# Reshaping a minibinder for a phosphohistidine phosphatase

The target is phosphohistidine phosphatase from Candidatus Marinarcus aquaticus.

Target sequence: MMLELFLIRHAKSSWKDLTLDDFERPLNKRGKYSALFMSEKLLKKAAIPDMILCSPAKRAKATSKPFCKTLKVSNIHFDPLIYEASMHDLYTMIKQISPSHKKVFLIGHNPELNALAYELVQHQENIPTCGIVHIQFHTQLWENVTQECAKKVNFYFPKQYNDFFDYF

Starting binder: MEDLTPVEFARAFAALYRQLRRYVSPEAARRLQREFRAAWDLPDGKAGRELARILRRFQREVRRARRQ

Nothing here was tested at the bench: every structure and every effect on binding is a model's prediction.

## 1. A10V/R18I/R34H

In the binder's first helix, A10 nestles against the target's P111, N114 and A115, and R18 hydrogen-bonds to its H88. R34, in the second helix, grazes the target's Y83. Is complex formation predicted to be favored or disfavored by A10V/R18I/R34H?

Strongly disfavored, so the starting design remains the reference, our best so far. No reliable bound arrangement emerges. Branched valine may crowd alanine's niche, and isoleucine cannot hydrogen-bond to H88, but the mutations' effects cannot be separated.

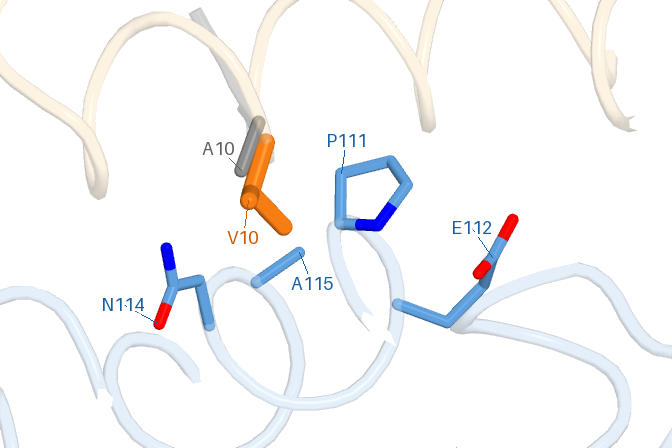
A10V overlaid on the reference pose near P111, N114 and A115, with the old side chain gray, the new one orange and target residues blue. Only one of the repeated predictions is pictured each time, with dashes for its possible hydrogen bonds; only those that persist from model to model count as bonds in the text.

## 2. A14P/F36L

The binder's A14 touches the target's M87, while F36, in the second helix, rests on the target's P111. True or false: A14P/F36L would outperform the reference in modeled binding.

False, it would fall far behind, with no convincing complex. Proline tends to disrupt a helix, and leucine lacks phenylalanine's flat face, so either could be responsible.

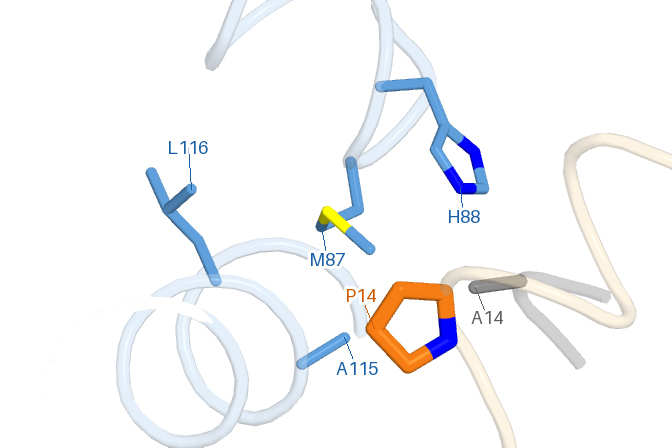
A14P overlaid on the reference pose near the target's M87, H88 and A115.

## 3. A14L

This step enlarges only the binder's A14, the alanine against the target's M87. Does A14L compromise predicted binding?

Yes, severely. Leucine reaches both M87 and A115 of the target, and hydrogen bonds appear along the binder's second helix. However, binder R18 loses the target's H88, and binder R21 loses its salt bridge to D89. The extra bulk probably pries this part of the first helix away.

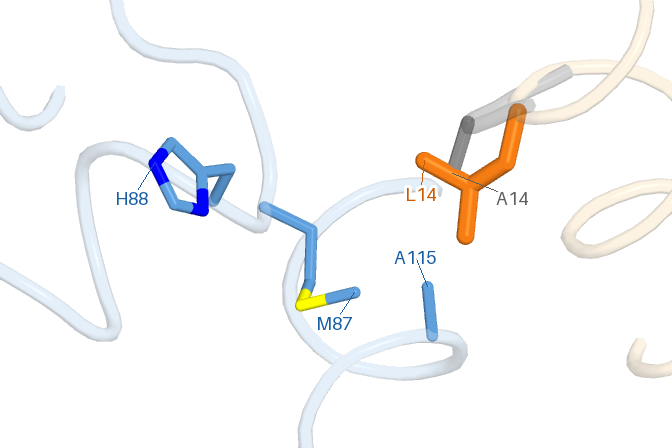
A14L beside the target's M87, H88 and A115.

## 4. R11E/A38P

The binder's R11 lies against the target's Y118, and A38, in the second helix, just brushes its W15. Does R11E/A38P give better predicted affinity than the reference?

No, poorer affinity. E11 hardly reaches Y118, while P38 meets the target's D22. The binder's first helix also loses its contact with M87 and its hydrogen bond to H88. A shorter, acidic side chain at 11 and a helix-straining proline at 38 are both plausible causes.

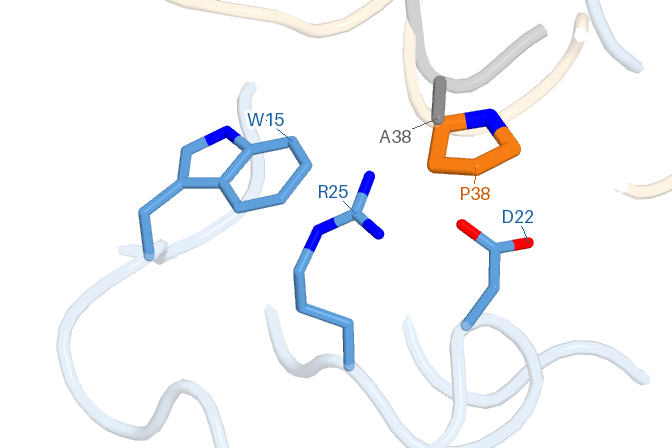
A38P with the target's W15, D22 and R25.

## 5. F13L/D41A

The binder's F13 sits on the target's P111. Its D41, late in the second helix, touches the target's W15 and forms salt bridges with R9 and R25. Does the model favor or disfavor the complex after F13L/D41A?

It heavily disfavors it and finds no dependable placement. Stripping the counter-charge from two target arginines looks costly, although the loss of the ring at 13 may contribute.

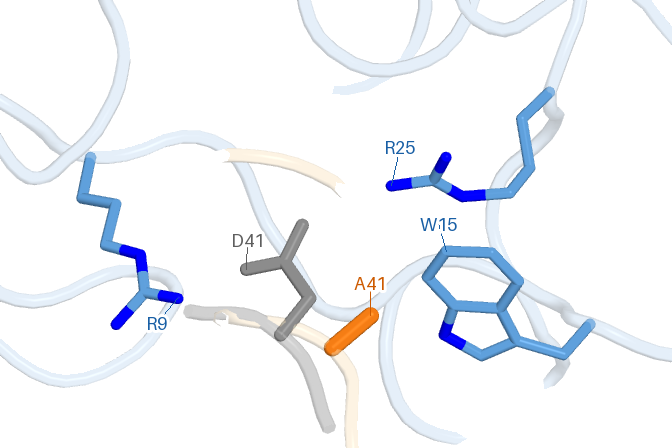
D41A overlaid on the reference pose near the target's R9, W15 and R25.

## 6. R18Q/A38R

The binder's R18 leans on and hydrogen-bonds to the target's H88, while A38 only skims its W15. True or false: R18Q/A38R is predicted to bind better than the reference.

True, and it becomes the new reference. Q18 stays against H88 without the hydrogen bond. R38 now lies on W15, as does the binder's L42. Covering that tryptophan may outweigh placing a positive charge near the target's R25, though neither mutation is tested alone.

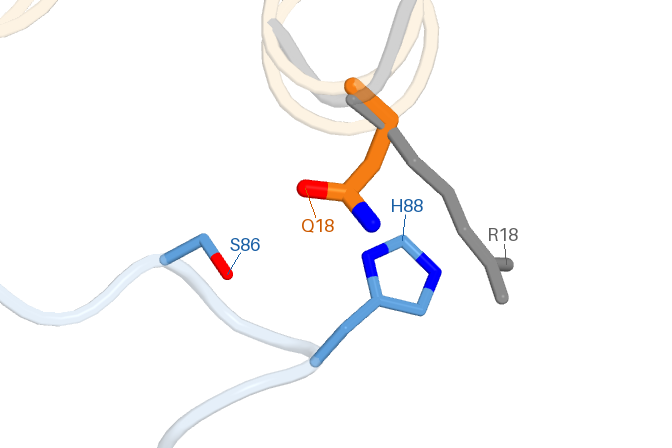
R18Q beside the target's S86 and H88.

## 7. W40F

The binder's W40, in the second helix, covers the target's N110 and P111 and hydrogen-bonds to N126, while its backbone bonds to R9. Is W40F expected to compromise binding?

No, predicted binding is intact, and the tie leaves the reference in place. Phenylalanine keeps everything but the bond to N126, suggesting that this bond adds little.

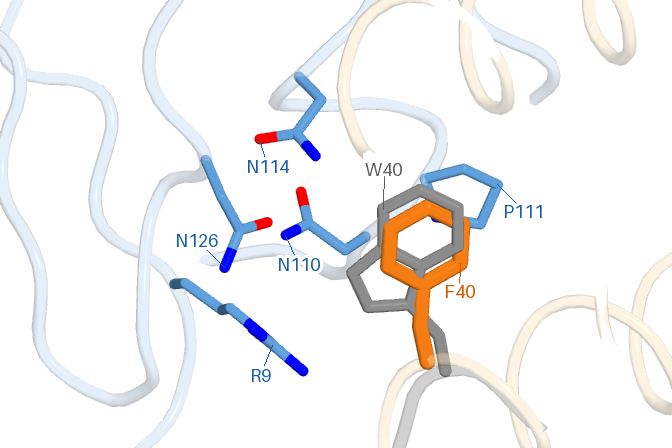
W40F among the target's R9, N110, P111 and N126.

## 8. R63E

R63, in the binder's third helix, has no lasting contact with the target. Does reversing its charge with R63E improve computed affinity?

No, affinity is about equal, and the reference stands. Glutamate also stays clear of the target, which probably explains the indifference.

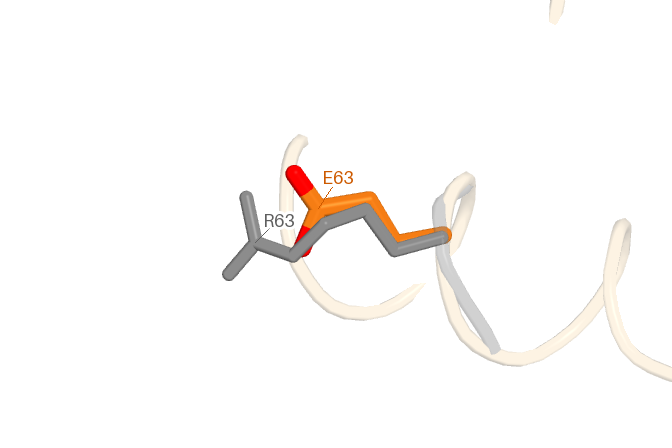
R63E, with no target residue close enough to draw.

## 9. W40R/D41W

The binder's W40 covers the target's N110 and P111. In the current reference, neighboring D41 pairs with the target's R9, R25 and R59. Is association predicted to be favored or disfavored by W40R/D41W?

Disfavored by a wide margin, with no trustworthy docked structure. The pair removes an acid, adds bulk and brings a positive charge toward an arginine cluster, which is likely a poor match.

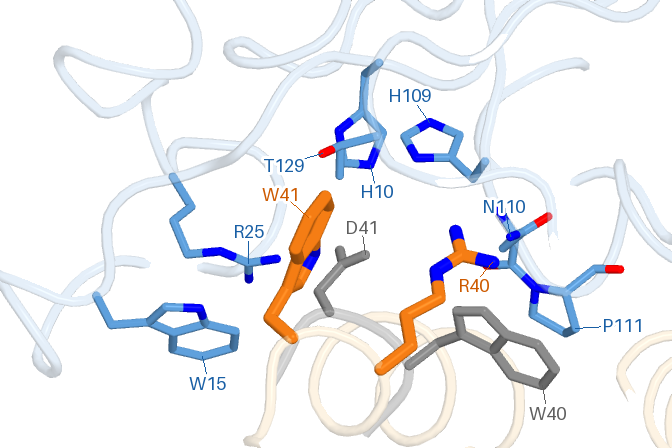
W40R and D41W overlaid on the reference pose near the target's W15, R25, N110 and P111.

## 10. A14V/R37A

The binder's A14 meets the target's M87. From the second helix, R37 forms a salt bridge with the target's E112, hydrogen-bonds to the Y83 backbone and touches H109 and P111. True or false: A14V/R37A would beat the reference in predicted binding.

False, it would do far worse, and the model cannot settle on a complex. Alanine cannot replace arginine's polar links, and valine adds bulk where leucine was already unwelcome. Both may matter.

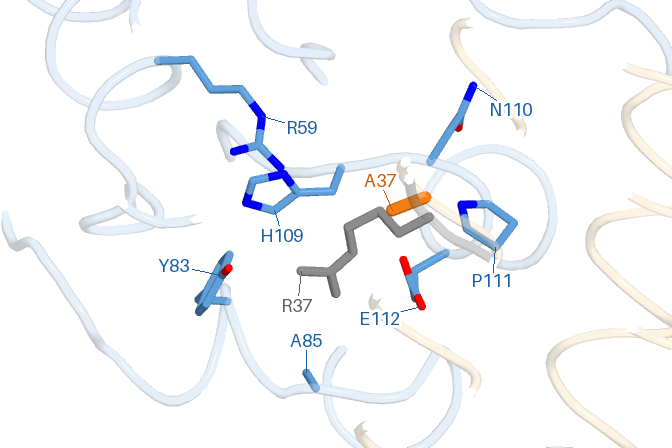
R37A overlaid on the reference pose near the target's Y83, H109, P111 and E112.

## 11. R37L/W40T

Here the binder changes at R37, partner to the target's E112 and Y83, and at W40, which lies over N110 and P111. Does R37L/W40T compromise modeled binding?

Yes, badly, leaving no credible binding geometry. Leucine offers a greasy surface but no charge or side-chain hydrogen bonds, so losing arginine's chemistry is a likely cause. This step alone cannot rule out the threonine.

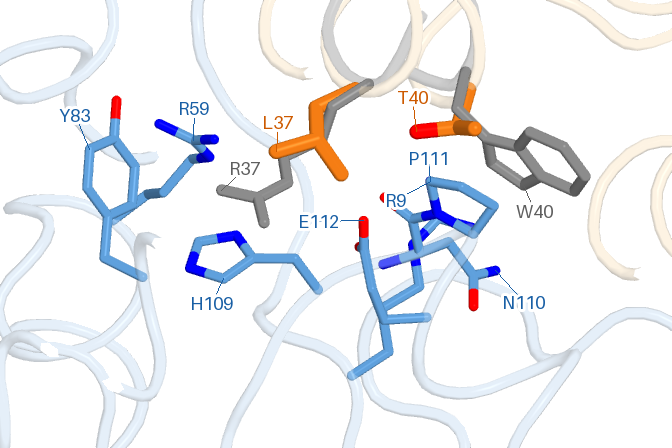
R37L and W40T overlaid on the reference pose near the target's Y83, N110, P111 and E112.

## 12. F58Y

F58 sits in the binder's third helix and makes no sustained contact with the target. Does F58Y give better predicted affinity than the reference?

Yes, better affinity, and the mutation is carried forward. Y58 does not engage the target either. Binder F13 gains contact with the target's E112, while a few other contacts fade, including binder R21's hydrogen bond to S86. The helices may settle differently, but the contacts do not explain the gain.

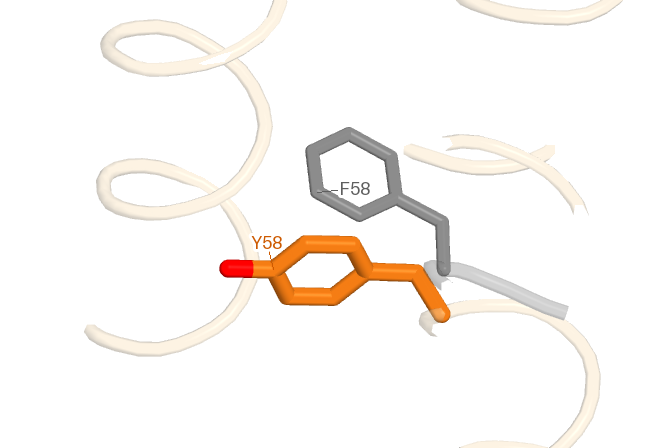
F58Y, with no target residue near enough to show.

## 13. A10G/A14L/R38K

The binder's A10 fits against the target's P111, N114 and A115, with A14 on M87 and R38 on W15. Is the modeled complex favored or disfavored by A10G/A14L/R38K?

Greatly disfavored. G10 loses its hold on the target, L14 trades M87 for A115, and K38 keeps W15. The binder's V7 and Y17 also slip off the target's Y118 and S86. A14L was harmful alone, and glycine may loosen the first helix further.

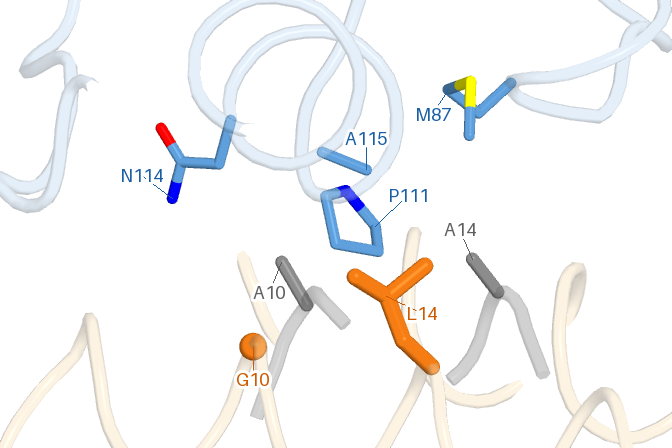
A10G and A14L with the target's M87, P111, N114 and A115.

## 14. P6N/A10Q

Early in the binder's first helix, P6 touches the target's N126, a turn before A10 meets P111, N114 and A115. True or false: P6N/A10Q would outperform the reference in computed binding.

False, it would underperform by a lot. N6 hydrogen-bonds to the target's N114 and Q124 backbone, but Q10 loses P111, and the binder's V7, R11 and F13 each give up a contact. Glutamine may be too long here, displacing the helix despite the new bonds.

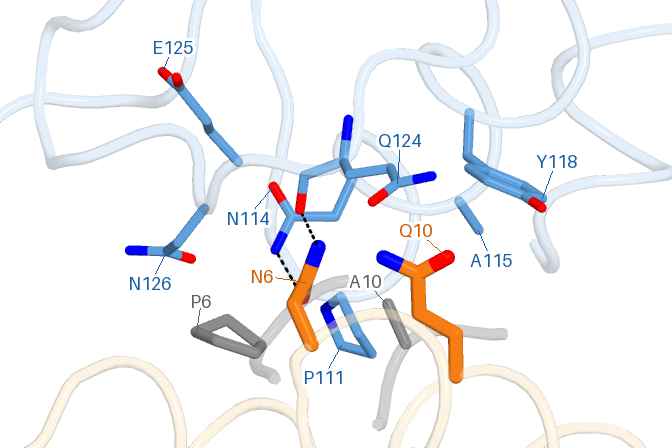
P6N and A10Q near the target's P111, N114, A115, Q124 and N126.

## 15. Y17M

Y17, in the binder's first helix, rests against the target's S86. Does Y17M compromise predicted binding?

Yes, it weakens it. Methionine finds no stable partner, and binder A14 loses the target's M87. Tyrosine's rigid ring probably fills this spot in a way that a flexible chain cannot.

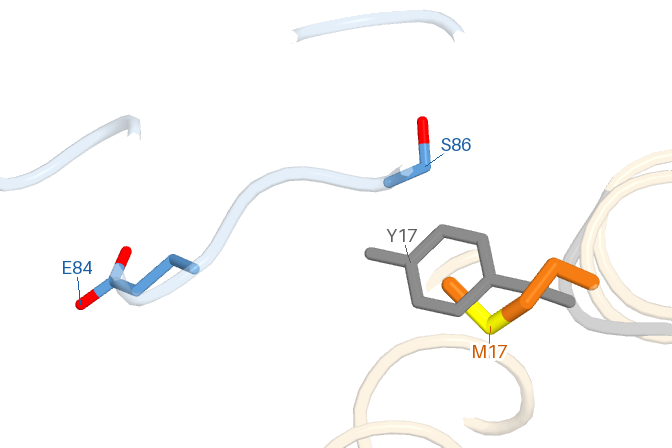
Y17M beside the target's E84 and S86.

## 16. F13M

The binder's F13 now touches both P111 and E112 of the target. Does F13M offer better expected affinity than the reference?

No, about the same, so phenylalanine stays. M13 keeps P111 but not E112, and contacts elsewhere are both gained and lost. A sizable hydrophobic side chain seems sufficient here, even without a ring.

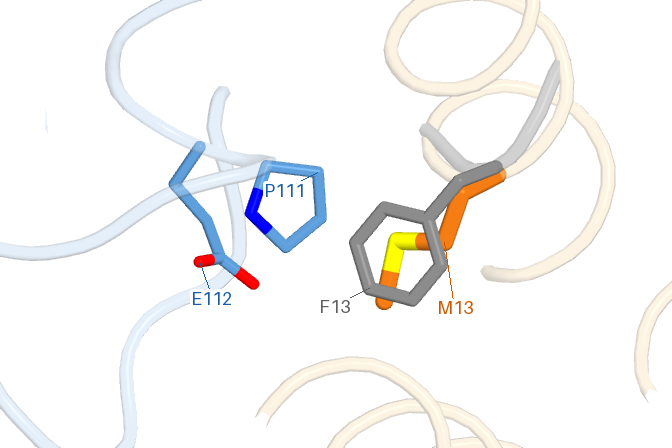
F13M with the target's P111 and E112.

## 17. W40T

This time the binder's W40, lying on the target's N110 and P111, changes alone. Is complex formation predicted to be favored or disfavored by W40T?

Neither, it is essentially unaffected, and the reference keeps its tryptophan. T40 loses P111 but still touches N110, and its backbone hydrogen-bonds to the target's R9. The large ring appears dispensable, which points toward R37L as the main problem in step 11.

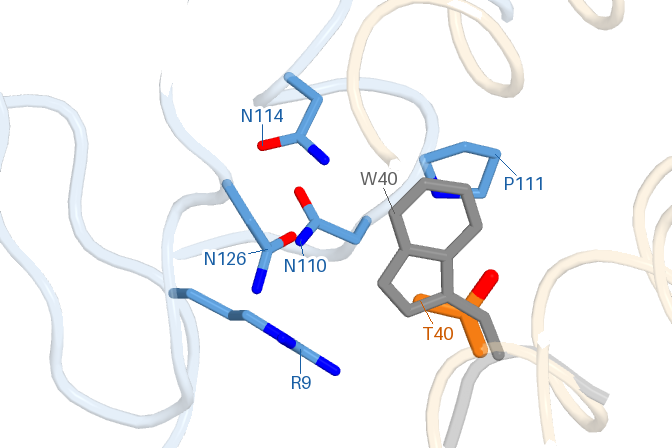
W40T near the target's R9, N110 and P111.

## 18. A10S/S25G/P43F

The binder's A10 sits against the target's P111, N114 and A115. Its S25, in a loop, has no persistent target contact, and P43, ending the second helix, touches the target's W15. True or false: A10S/S25G/P43F would outdo the reference in predicted binding.

True, and all three mutations are kept. S10 preserves alanine's contacts and adds a hydrogen bond to N114, while binder Y17 gains one to the target's E84 backbone. Neither G25 nor F43 engages the target. Serine plausibly supplies a polar group without crowding, but its share of the gain is not isolated.

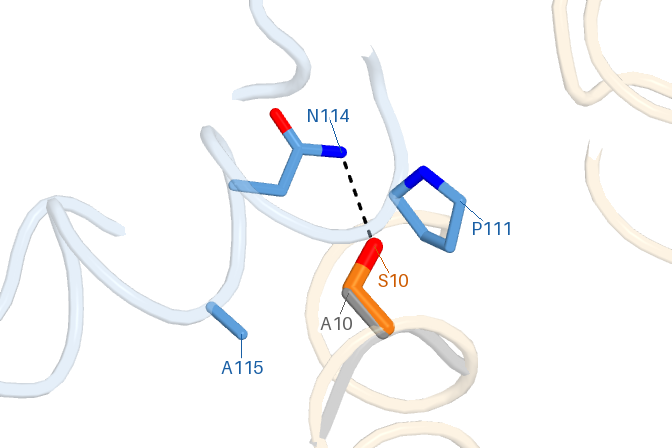
A10S against the target's P111, N114 and A115.

## What this target wants

The best design combines A10S/R18Q/S25G/A38R/P43F/F58Y. It has a confidently modeled interface and is predicted to bind far better than the start.

Final binder: MEDLTPVEFSRAFAALYQQLRRYVGPEAARRLQREFRRAWDLFDGKAGRELARILRRYQREVRRARRQ

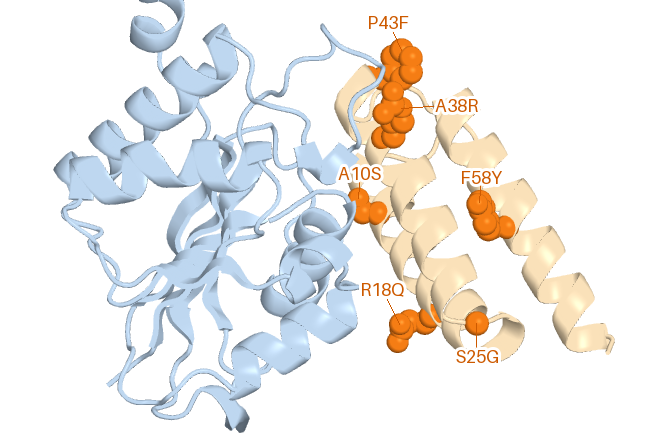
The final complex, with the target pale blue, the binder pale orange and side chains that differ from the start as orange spheres.

Along the binder's first helix, the predictions favor small residues at close approaches: serine or alanine at 10, facing the target's P111, N114 and A115, and alanine at 14, facing M87. They prefer tyrosine to methionine at 17 and accept phenylalanine or methionine at 13. The binder's V7 and R11 cover the target's Y118, while Q18 and R21 meet its H88 and D89.

Along the second helix, they favor matched charges: arginine at 37 for the target's E112, and aspartate at 41 for its R9, R25 and R59. Every variant lacking either fares far worse, though each carries another mutation too. Binder Q33 adds hydrogen bonds, F36 covers the target's P111, and R38 and L42 cover its W15. Position 40 tolerates tryptophan, phenylalanine or threonine. Away from the interface, tyrosine is preferred at 58 for unclear reasons.

The clearest thing to avoid is bulk at binder position 14. Variants with glycine or larger residues at 10, or with prolines introduced into the contacting helices, are also disfavored, though these are seen only in combinations.